The binder covers a largely helical, arginine-rich surface of the bacterial large ribosomal subunit protein uL29, where charged side chains surround a stretch of leucines and small residues. It is a 64-residue minibinder that meets this surface with two helices and the loop between them. All structures and binding outcomes described here come from computation rather than measurement.

Target sequence: MKPAELRALTDDQLRQKLDELRNQVRDLRFAAALGQLKDTAAIRKARKDIARILTILSERERARLAEQGLLPPPKLTRRERRKRREQLAQQQRKG

Starting binder sequence: PPNPTEPTPDETIDIIIMIFVAMPPFDPDTASDRELDAFMAEFDRELEEGMAAMRRRKAAALAQ

The predicted pose of the binder on its target:
């Protein structure tokens, strides 16, 4: 789908489509492992749509976090993202 | 029925969104295939780590 079409969807619709695409990628990966995948570009196409949906959802979630004063720092390195994720997991344990 | 330590689909999507919020900005309108592939490879690694962490937290909660 085109990014403009995805941007018109609600959060619930985007979450549903994301789940469908993740299941599709999983199934395509199994088919590839079994040597049964005929369309080798299908996994890449599905992953592009996942990235588009996640970008839109993250833009919306980032706006909500900014309103709450919880906006995460932009442009973290891979190492810093791991630290951030571990820190959030520890907060869930304390919460 | 799923394993009680396994994240549900809704929990998995929430983990995914939180990972993306913390990642550098990504523009799907202008990103090349190479940039998309690199971004998604990094995302896959972050997701696996986040899922494992959630499984550990759920297992610890059940053991209490």
């Amino acid at each position: 789908m085109k990014p403009a079409e995805l941007r018109a969807l609600t959060d619930d619709q985007l979450r549903q489509k994301l789940d469908e695409l993740r299941n599709q990628v999983r199934d395509l990966r199994f088919a590839a492992a079994l040597g049964q995948l005929k369309d080798t570009a299908a996994i890449r196409k599905a992953r592009k749509d996942i990235a588009r949906i996640l970008t839109i959802l993250s833009e919306r979630e980032r706006a909500r976090l900014a309103e709450q004063g919880l906006l995460p720092p932009p442009k973290l390195t891979r190492r810093e993202r791991r630290k951030r994720r571990e820190q959030l997991a520890q907060q869930q344990r304390k919460g | 029925p799923p394993n009680p330590t396994e994240p549900t689909p809704d929990e998995t999507i929430d983990i995914i969104i939180m990972i993306f919020v913390a990642m550098p900005p990504f523009d799907p309108d202008t990103a090349s295939d190479r940039e998309l592939d690199a971004f998604m490879a990094e995302f896959d690694r972050e997701l696996e780590e986040g899922m494992a962490a959630m499984r550990r937290r759920k297992a610890a909660a059940l053991a209490q």

Each round applies its mutations to the current lead, initially the starting binder, and compares the variant with it. Mutations carry forward only when their variant becomes the lead.

## Round 1: positions 10 and 47

With glutamate in place of Asp10 and phenylalanine in place of Leu47, predicted affinity is essentially unchanged. Before and after, these positions only graze target Arg15 and Arg22, respectively, so the larger side chains seem to add little.

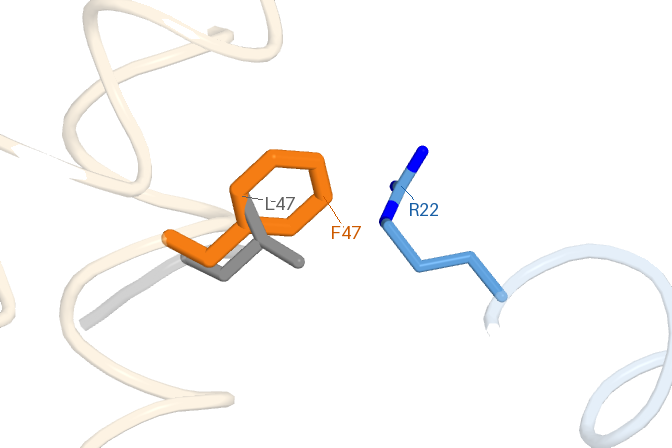
Phenylalanine in place of Leu47 near target Arg22, with the old side chain gray, the new one orange and the target residue blue. Throughout, dashed lines are the polar contacts of just the one model drawn; only those that persist from model to model count as bonds in the text.

## Round 2: positions 22 and 49

Serine in place of Ala22 and lysine in place of Glu49 are together likely neutral for binding. Neither newcomer engages the target steadily, and packing against target Arg82, Arg22 and Glu61 is reduced. A new salt bridge from binder Asp10 to target Arg15 may compensate.

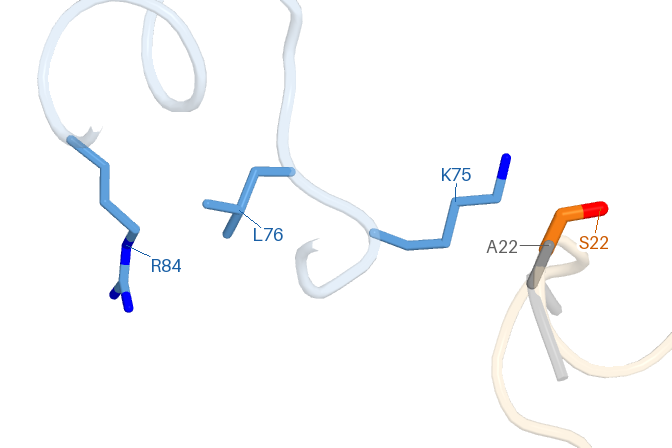
Serine in place of Ala22, with target Lys75, Leu76 and Arg84.

## Round 3: positions 17 and 45

Introducing valine in place of Ile17 and phenylalanine in place of Arg45 leaves computed affinity about the same. The shorter valine keeps target Glu61 but loses target Leu57, while phenylalanine turns a like-charge approach to target Arg78 into packing. These effects may cancel.

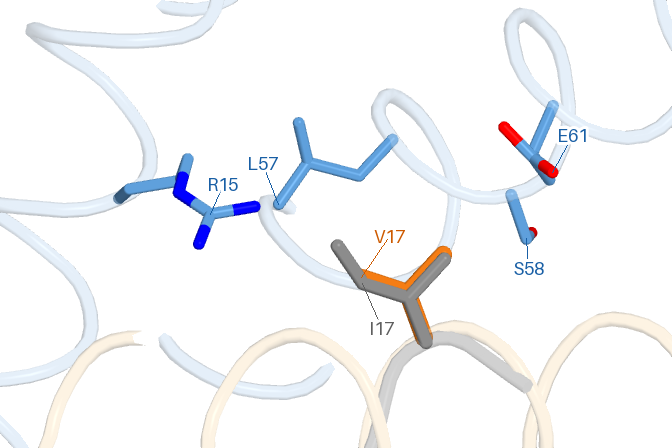
Valine in place of Ile17, with target Leu57, Ser58 and Glu61.

## Round 4: positions 20 and 49

Modelled with aspartate in place of Phe20 and asparagine in place of Glu49, the variant seems no different as a binder. Aspartate still touches target Leu54 and trades packing against target Thr55 for a hydrogen bond to target Ser58, perhaps offsetting the missing ring. Asparagine gives up target Arg82.

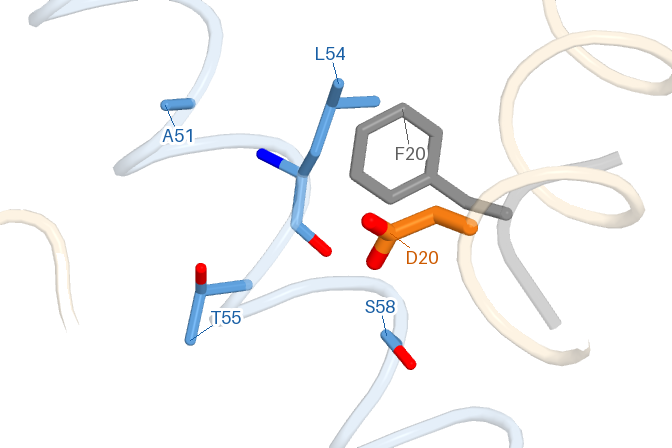
Aspartate in place of Phe20, with target Leu54, Thr55 and Ser58.

## Round 5: positions 22 and 46

The variant with glutamate in place of Ala22 and tyrosine in place of Glu46 shows no clear change in predicted affinity. Neither finds a stable partner, and the salt bridges from position 46 to target Arg81 and Arg85 disappear. The contacts do not explain why this is tolerated.

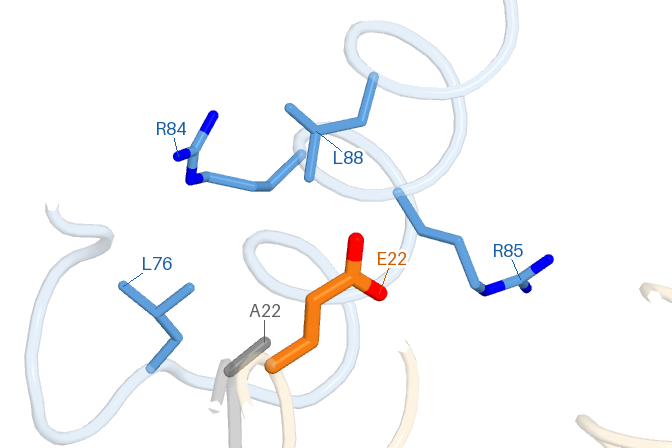
Glutamate in place of Ala22, with target Leu76, Arg84, Arg85 and Leu88.

## Round 6: positions 26 and 46

Arginine in place of Phe26 with aspartate in place of Glu46 is expected to be neutral relative to the current lead. Loop position 26 stays peripheral, brushing target Thr55. The shorter acid keeps target Arg81 and exchanges target Arg85 for Arg78, so charge pairing survives.

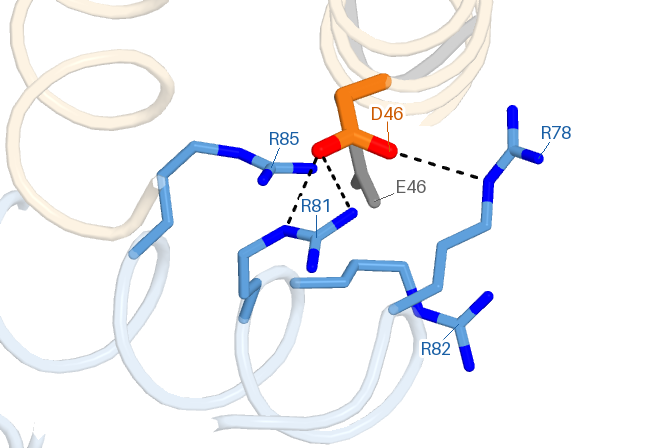
Aspartate in place of Glu46, with target Arg78, Arg81 and Arg85.

## Round 7: positions 23 and 33

Introducing glutamate in place of Met23 and lysine in place of Asp33 leaves modelled affinity much as it was. The loop glutamate adds a salt bridge to target Arg81, but the lysine brings positive charge near target Arg44. Attraction and repulsion plausibly balance.

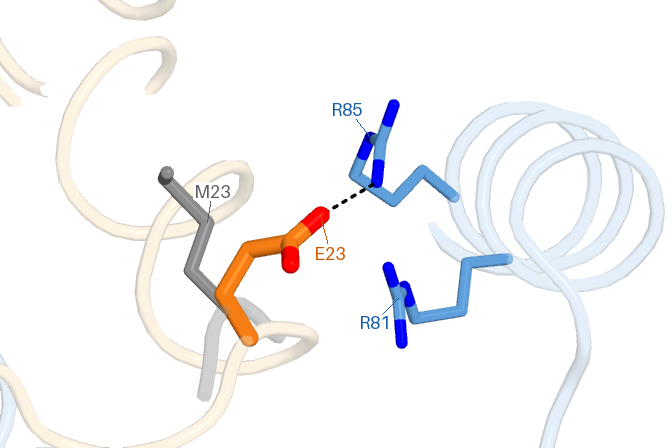
Glutamate in place of Met23, with target Arg81 and Arg85.

## Round 8: positions 20 and 57

Modelled with tyrosine in place of Phe20 and glutamate in place of Arg57, the variant appears to bind about equally well. Tyrosine preserves the ring's packing and adds hydrogen bonds to target Thr55 and the backbone of target Ala51. Glutamate removes a like charge beside target Arg93. The cost of stripping water from polar groups may absorb these apparent gains.

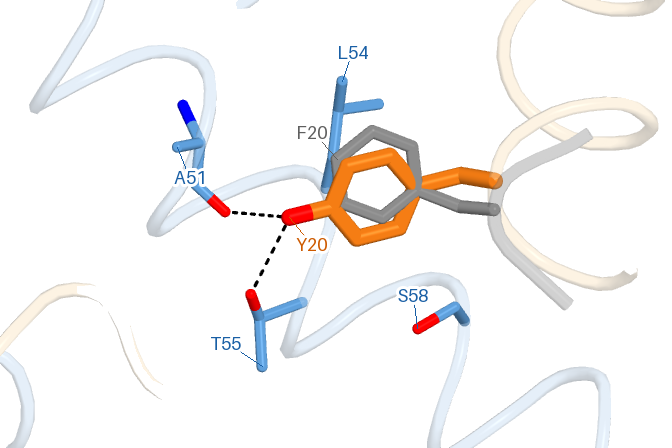
Tyrosine in place of Phe20, with target Ala51, Leu54 and Thr55.

## Round 9: positions 37 and 46

With phenylalanine in place of Asp37 and tyrosine in place of Glu46, the prediction is a loss in affinity. In the current lead, Asp37 pairs with target Arg44, and Glu46 with target Arg81 and Arg85. The variant's placement is too uncertain to describe new contacts. Because the same tyrosine is tolerated in round 5, suspicion falls on position 37, alone or in combination.

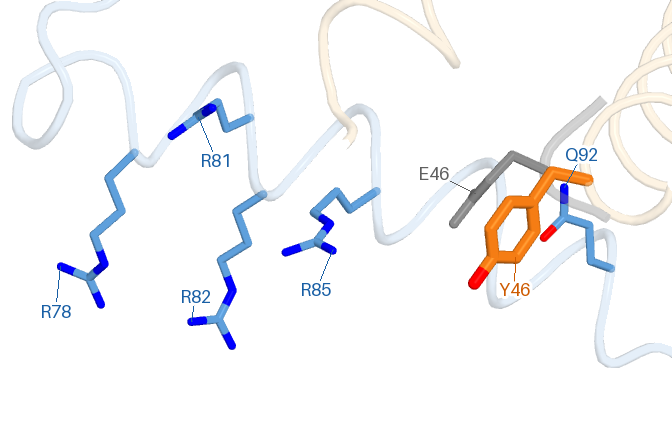
Tyrosine in place of Glu46, with target Arg78, Arg81, Arg82 and Arg85.

## Round 10: positions 46 and 50

Serine in place of Glu46 with tyrosine in place of Gly50 is predicted to be neutral for binding. Serine forfeits the salt bridges to target Arg81 and Arg85, and tyrosine finds no lasting contact. This part of the second helix seems to contribute little.

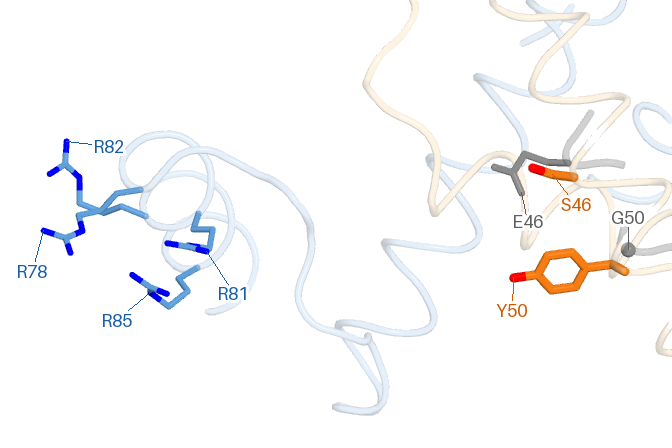
Serine in place of Glu46 and tyrosine in place of Gly50, with target Arg81, Arg82 and Arg85.

## Round 11: positions 14 and 57

Introducing alanine in place of Asp14 and glutamate in place of Arg57 leaves expected affinity about level. Alanine cannot keep the salt bridge to target Arg15, while position 57 loses both its packing and its like-charge approach to target Arg93. Reduced repulsion may offset the losses.

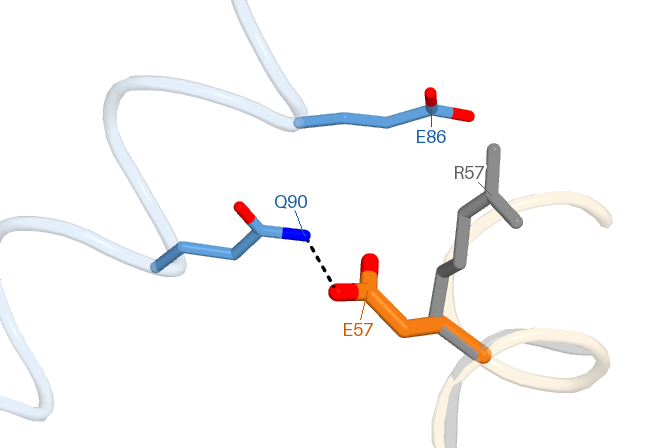
Glutamate in place of Arg57, with target Glu86 and Gln90 and the old binder superimposed on the new pose.

## Round 12: positions 14 and 20

Modelled with glutamate in place of Asp14 and histidine in place of Phe20, the binder seems neither stronger nor weaker. Despite keeping its charge, position 14 loses the salt bridge to target Arg15. Histidine retains packing against target Leu54 and hydrogen-bonds to target Thr55 and Ser58, possibly making up the difference.

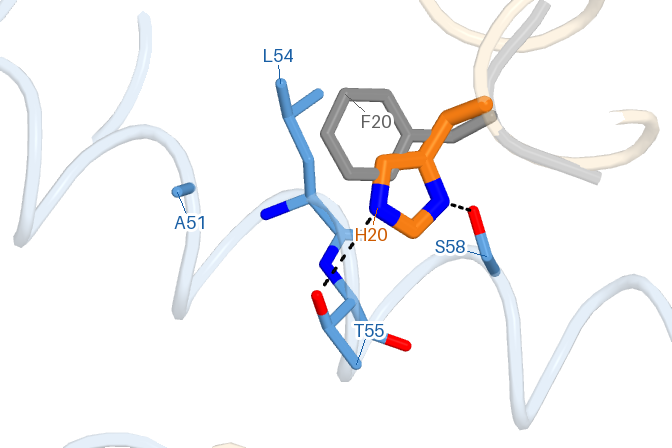
Histidine in place of Phe20, with target Leu54, Thr55 and Ser58.

## Round 13: positions 19 and 46

The variant with tyrosine in place of Ile19 and valine in place of Glu46 shows no appreciable change in computed affinity. Tyrosine lies against target Arg85, as isoleucine does. Valine makes no persistent contact, again suggesting that the acid is dispensable.

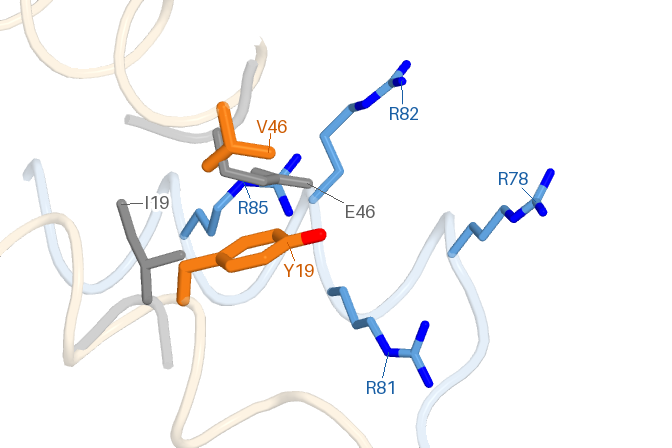
Valine in place of Glu46 and tyrosine in place of Ile19, with target Arg81, Arg82 and Arg85.

## Round 14: positions 20 and 57

Leucine in place of Phe20 with tryptophan in place of Arg57 is expected to be neutral for binding. Leucine keeps target Leu54 but loses target Thr55, while tryptophan rests against target Ala89 and Arg93. Elsewhere, binder Ile13 and Ile16 lose some packing and binder Phe39 gains some, suggesting an even trade.

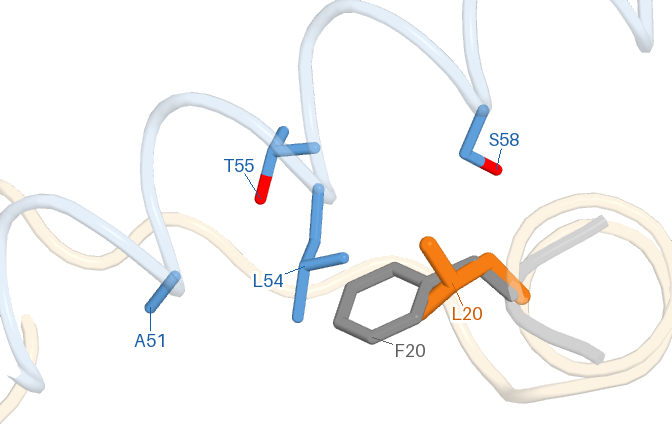
Leucine in place of Phe20, with target Leu54, Thr55 and Ser58.

## Round 15: positions 33 and 36

Introducing glutamate in place of Asp33 and phenylalanine in place of Leu36 greatly increases predicted affinity, and this variant becomes the current lead. Both sit early in the second helix. Where aspartate has no steady partner, the longer glutamate forms a salt bridge with target Arg44.

Phenylalanine keeps leucine's contact with target Lys48 and adds target Arg47, plausibly because a broad ring lies well along these long, positively charged side chains. Binder Phe20 also gains contact with target Ala51. The two mutations' contributions cannot be separated.

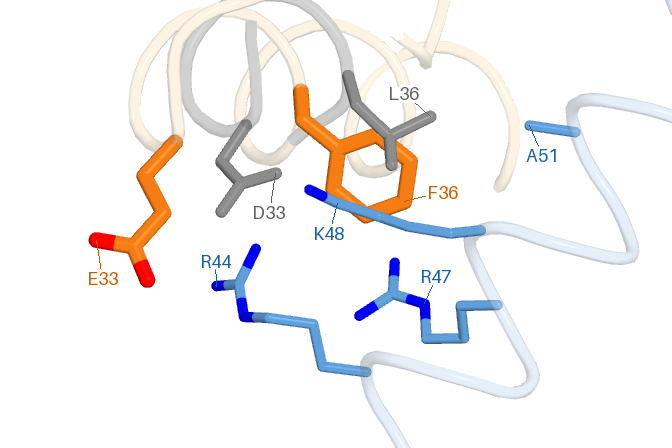
Phenylalanine in place of Leu36 and glutamate in place of Asp33, with target Arg44, Arg47 and Lys48.

## Round 16: positions 17 and 24

Modelled with tyrosine in place of Ile17 and glutamine in place of Pro24, the variant seems a weaker binder than the current lead. Tyrosine keeps isoleucine's partners, target Leu57 and Glu61, and glutamine only skims the surface, while binder Val21 loses packing against target Arg62. The bulky ring may shift the helix, or losing proline may loosen the loop.

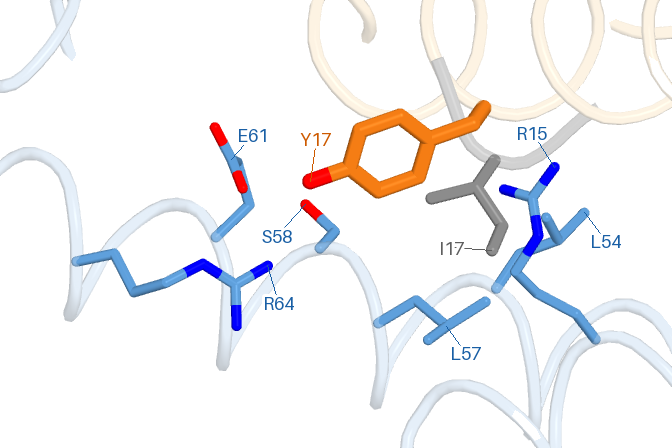
Tyrosine in place of Ile17, with target Leu57, Ser58 and Glu61.

## Round 17: positions 10 and 16

With glutamine in place of Asp10 and methionine in place of Ile16, the prediction is a large gain in affinity, and both mutations join the current lead. Position 10 still only grazes target Arg15, and position 16 still meets target Arg22 and Leu54. Binder Pro24 picks up contact with target Arg81. Flexible, unbranched methionine may fit its site better, but the contacts hardly explain so large a gain.

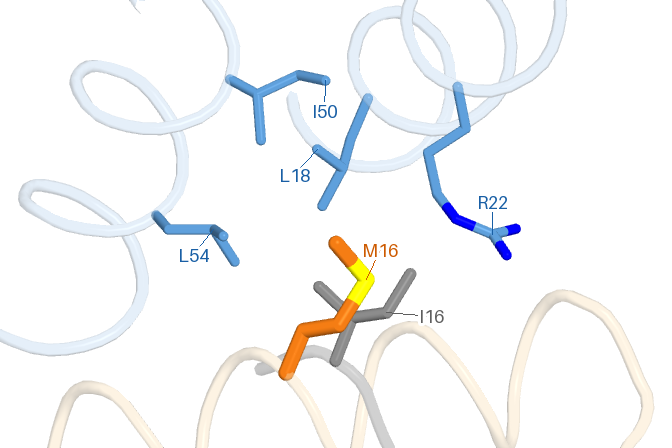
Methionine in place of Ile16, with target Leu18, Arg22, Ile50 and Leu54.

## Round 18: positions 18 and 46

Tyrosine in place of Met18 with aspartate in place of Glu46 is predicted to be neutral relative to the current lead. Tyrosine gains a hydrogen bond to target Glu61 but gives up target Leu88, and aspartate loses the salt bridge to target Arg85. The new bond may compensate, or the lost contacts may matter little.

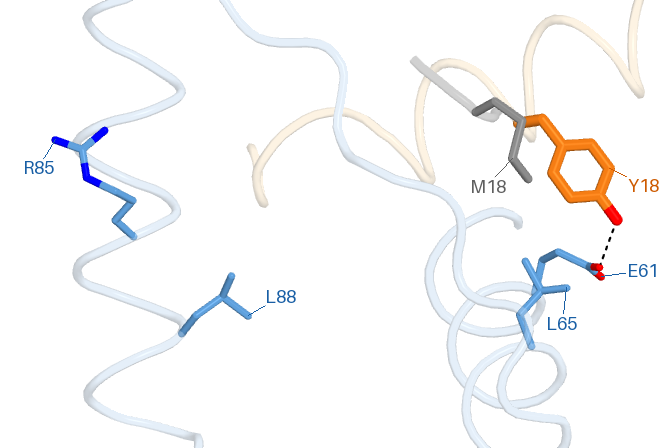
Tyrosine in place of Met18, with target Glu61, Leu65, Arg85 and Leu88.

## Round 19: positions 16 and 42

Introducing isoleucine in place of Met16 and tyrosine in place of Glu42 sharply decreases predicted affinity. Isoleucine keeps methionine's partners, but tyrosine abandons the salt bridges to target Arg78 and Arg81, and binder Met18, Phe20 and Pro24 each lose some packing. Together with round 17, this is consistent with a preference for methionine, although removing the acid could also account for the drop.

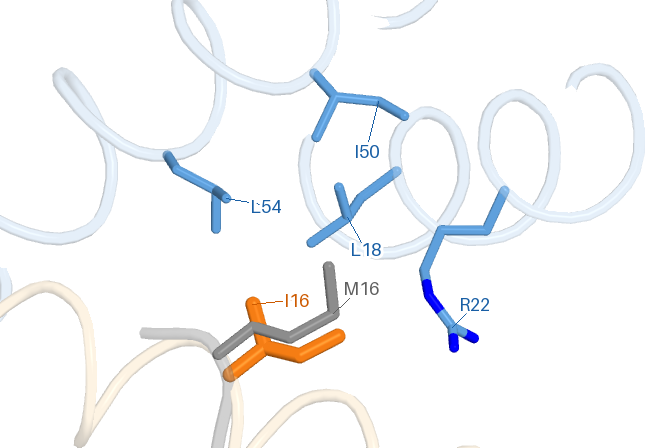
Isoleucine in place of Met16, with target Leu18, Arg22, Ile50 and Leu54.

## What the predictions favor

The best design is the round 17 variant, carrying Gln10, Met16, Glu33 and Phe36. It is predicted to bind far better than the starting binder.

Final binder sequence: PPNPTEPTPQETIDIMIMIFVAMPPFDPDTASEREFDAFMAEFDRELEEGMAAMRRRKAAALAQ

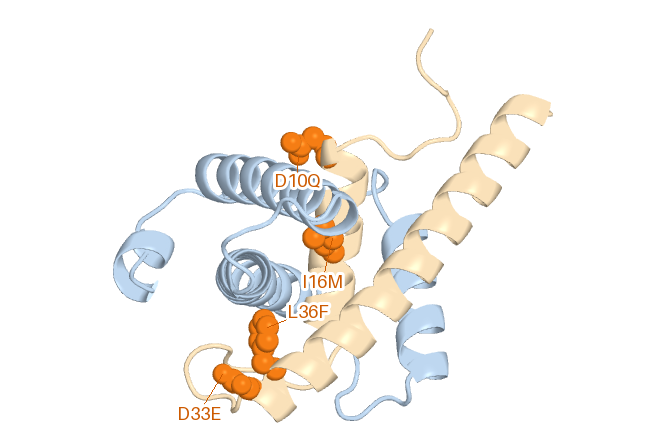
The whole final complex, with the target pale blue, the binder pale orange and side chains that differ from the start as orange spheres.

The predictions favor a hydrophobic face on the first helix, where binder Ile13, Met16, Ile17, Phe20 and Val21 cover target Leu18, Leu54, Leu57 and their neighbors. Methionine appears preferable at position 16. Position 20 accepts varied side chains, all of which retain contact with target Leu54.

On the second helix, they favor an aromatic residue at position 36 against target Arg47 and Lys48, with acids facing the arginines: binder Asp37 pairs with target Arg44, binder Asp44 with target Arg47, and binder Glu42 with target Arg78 and Arg81. Binder Gln10 and Glu33 accompany the gains, but neither holds a steady contact in the final model. Binder positions 46, 49 and 57 appear permissive, and extra hydrogen bonds do not reliably improve predicted binding.

The predictions argue against replacing binder Asp37 or Glu42 with aromatic residues, and against combining tyrosine at position 17 with glutamine at position 24. Because every round changes two residues, each preference for an individual position remains an inference.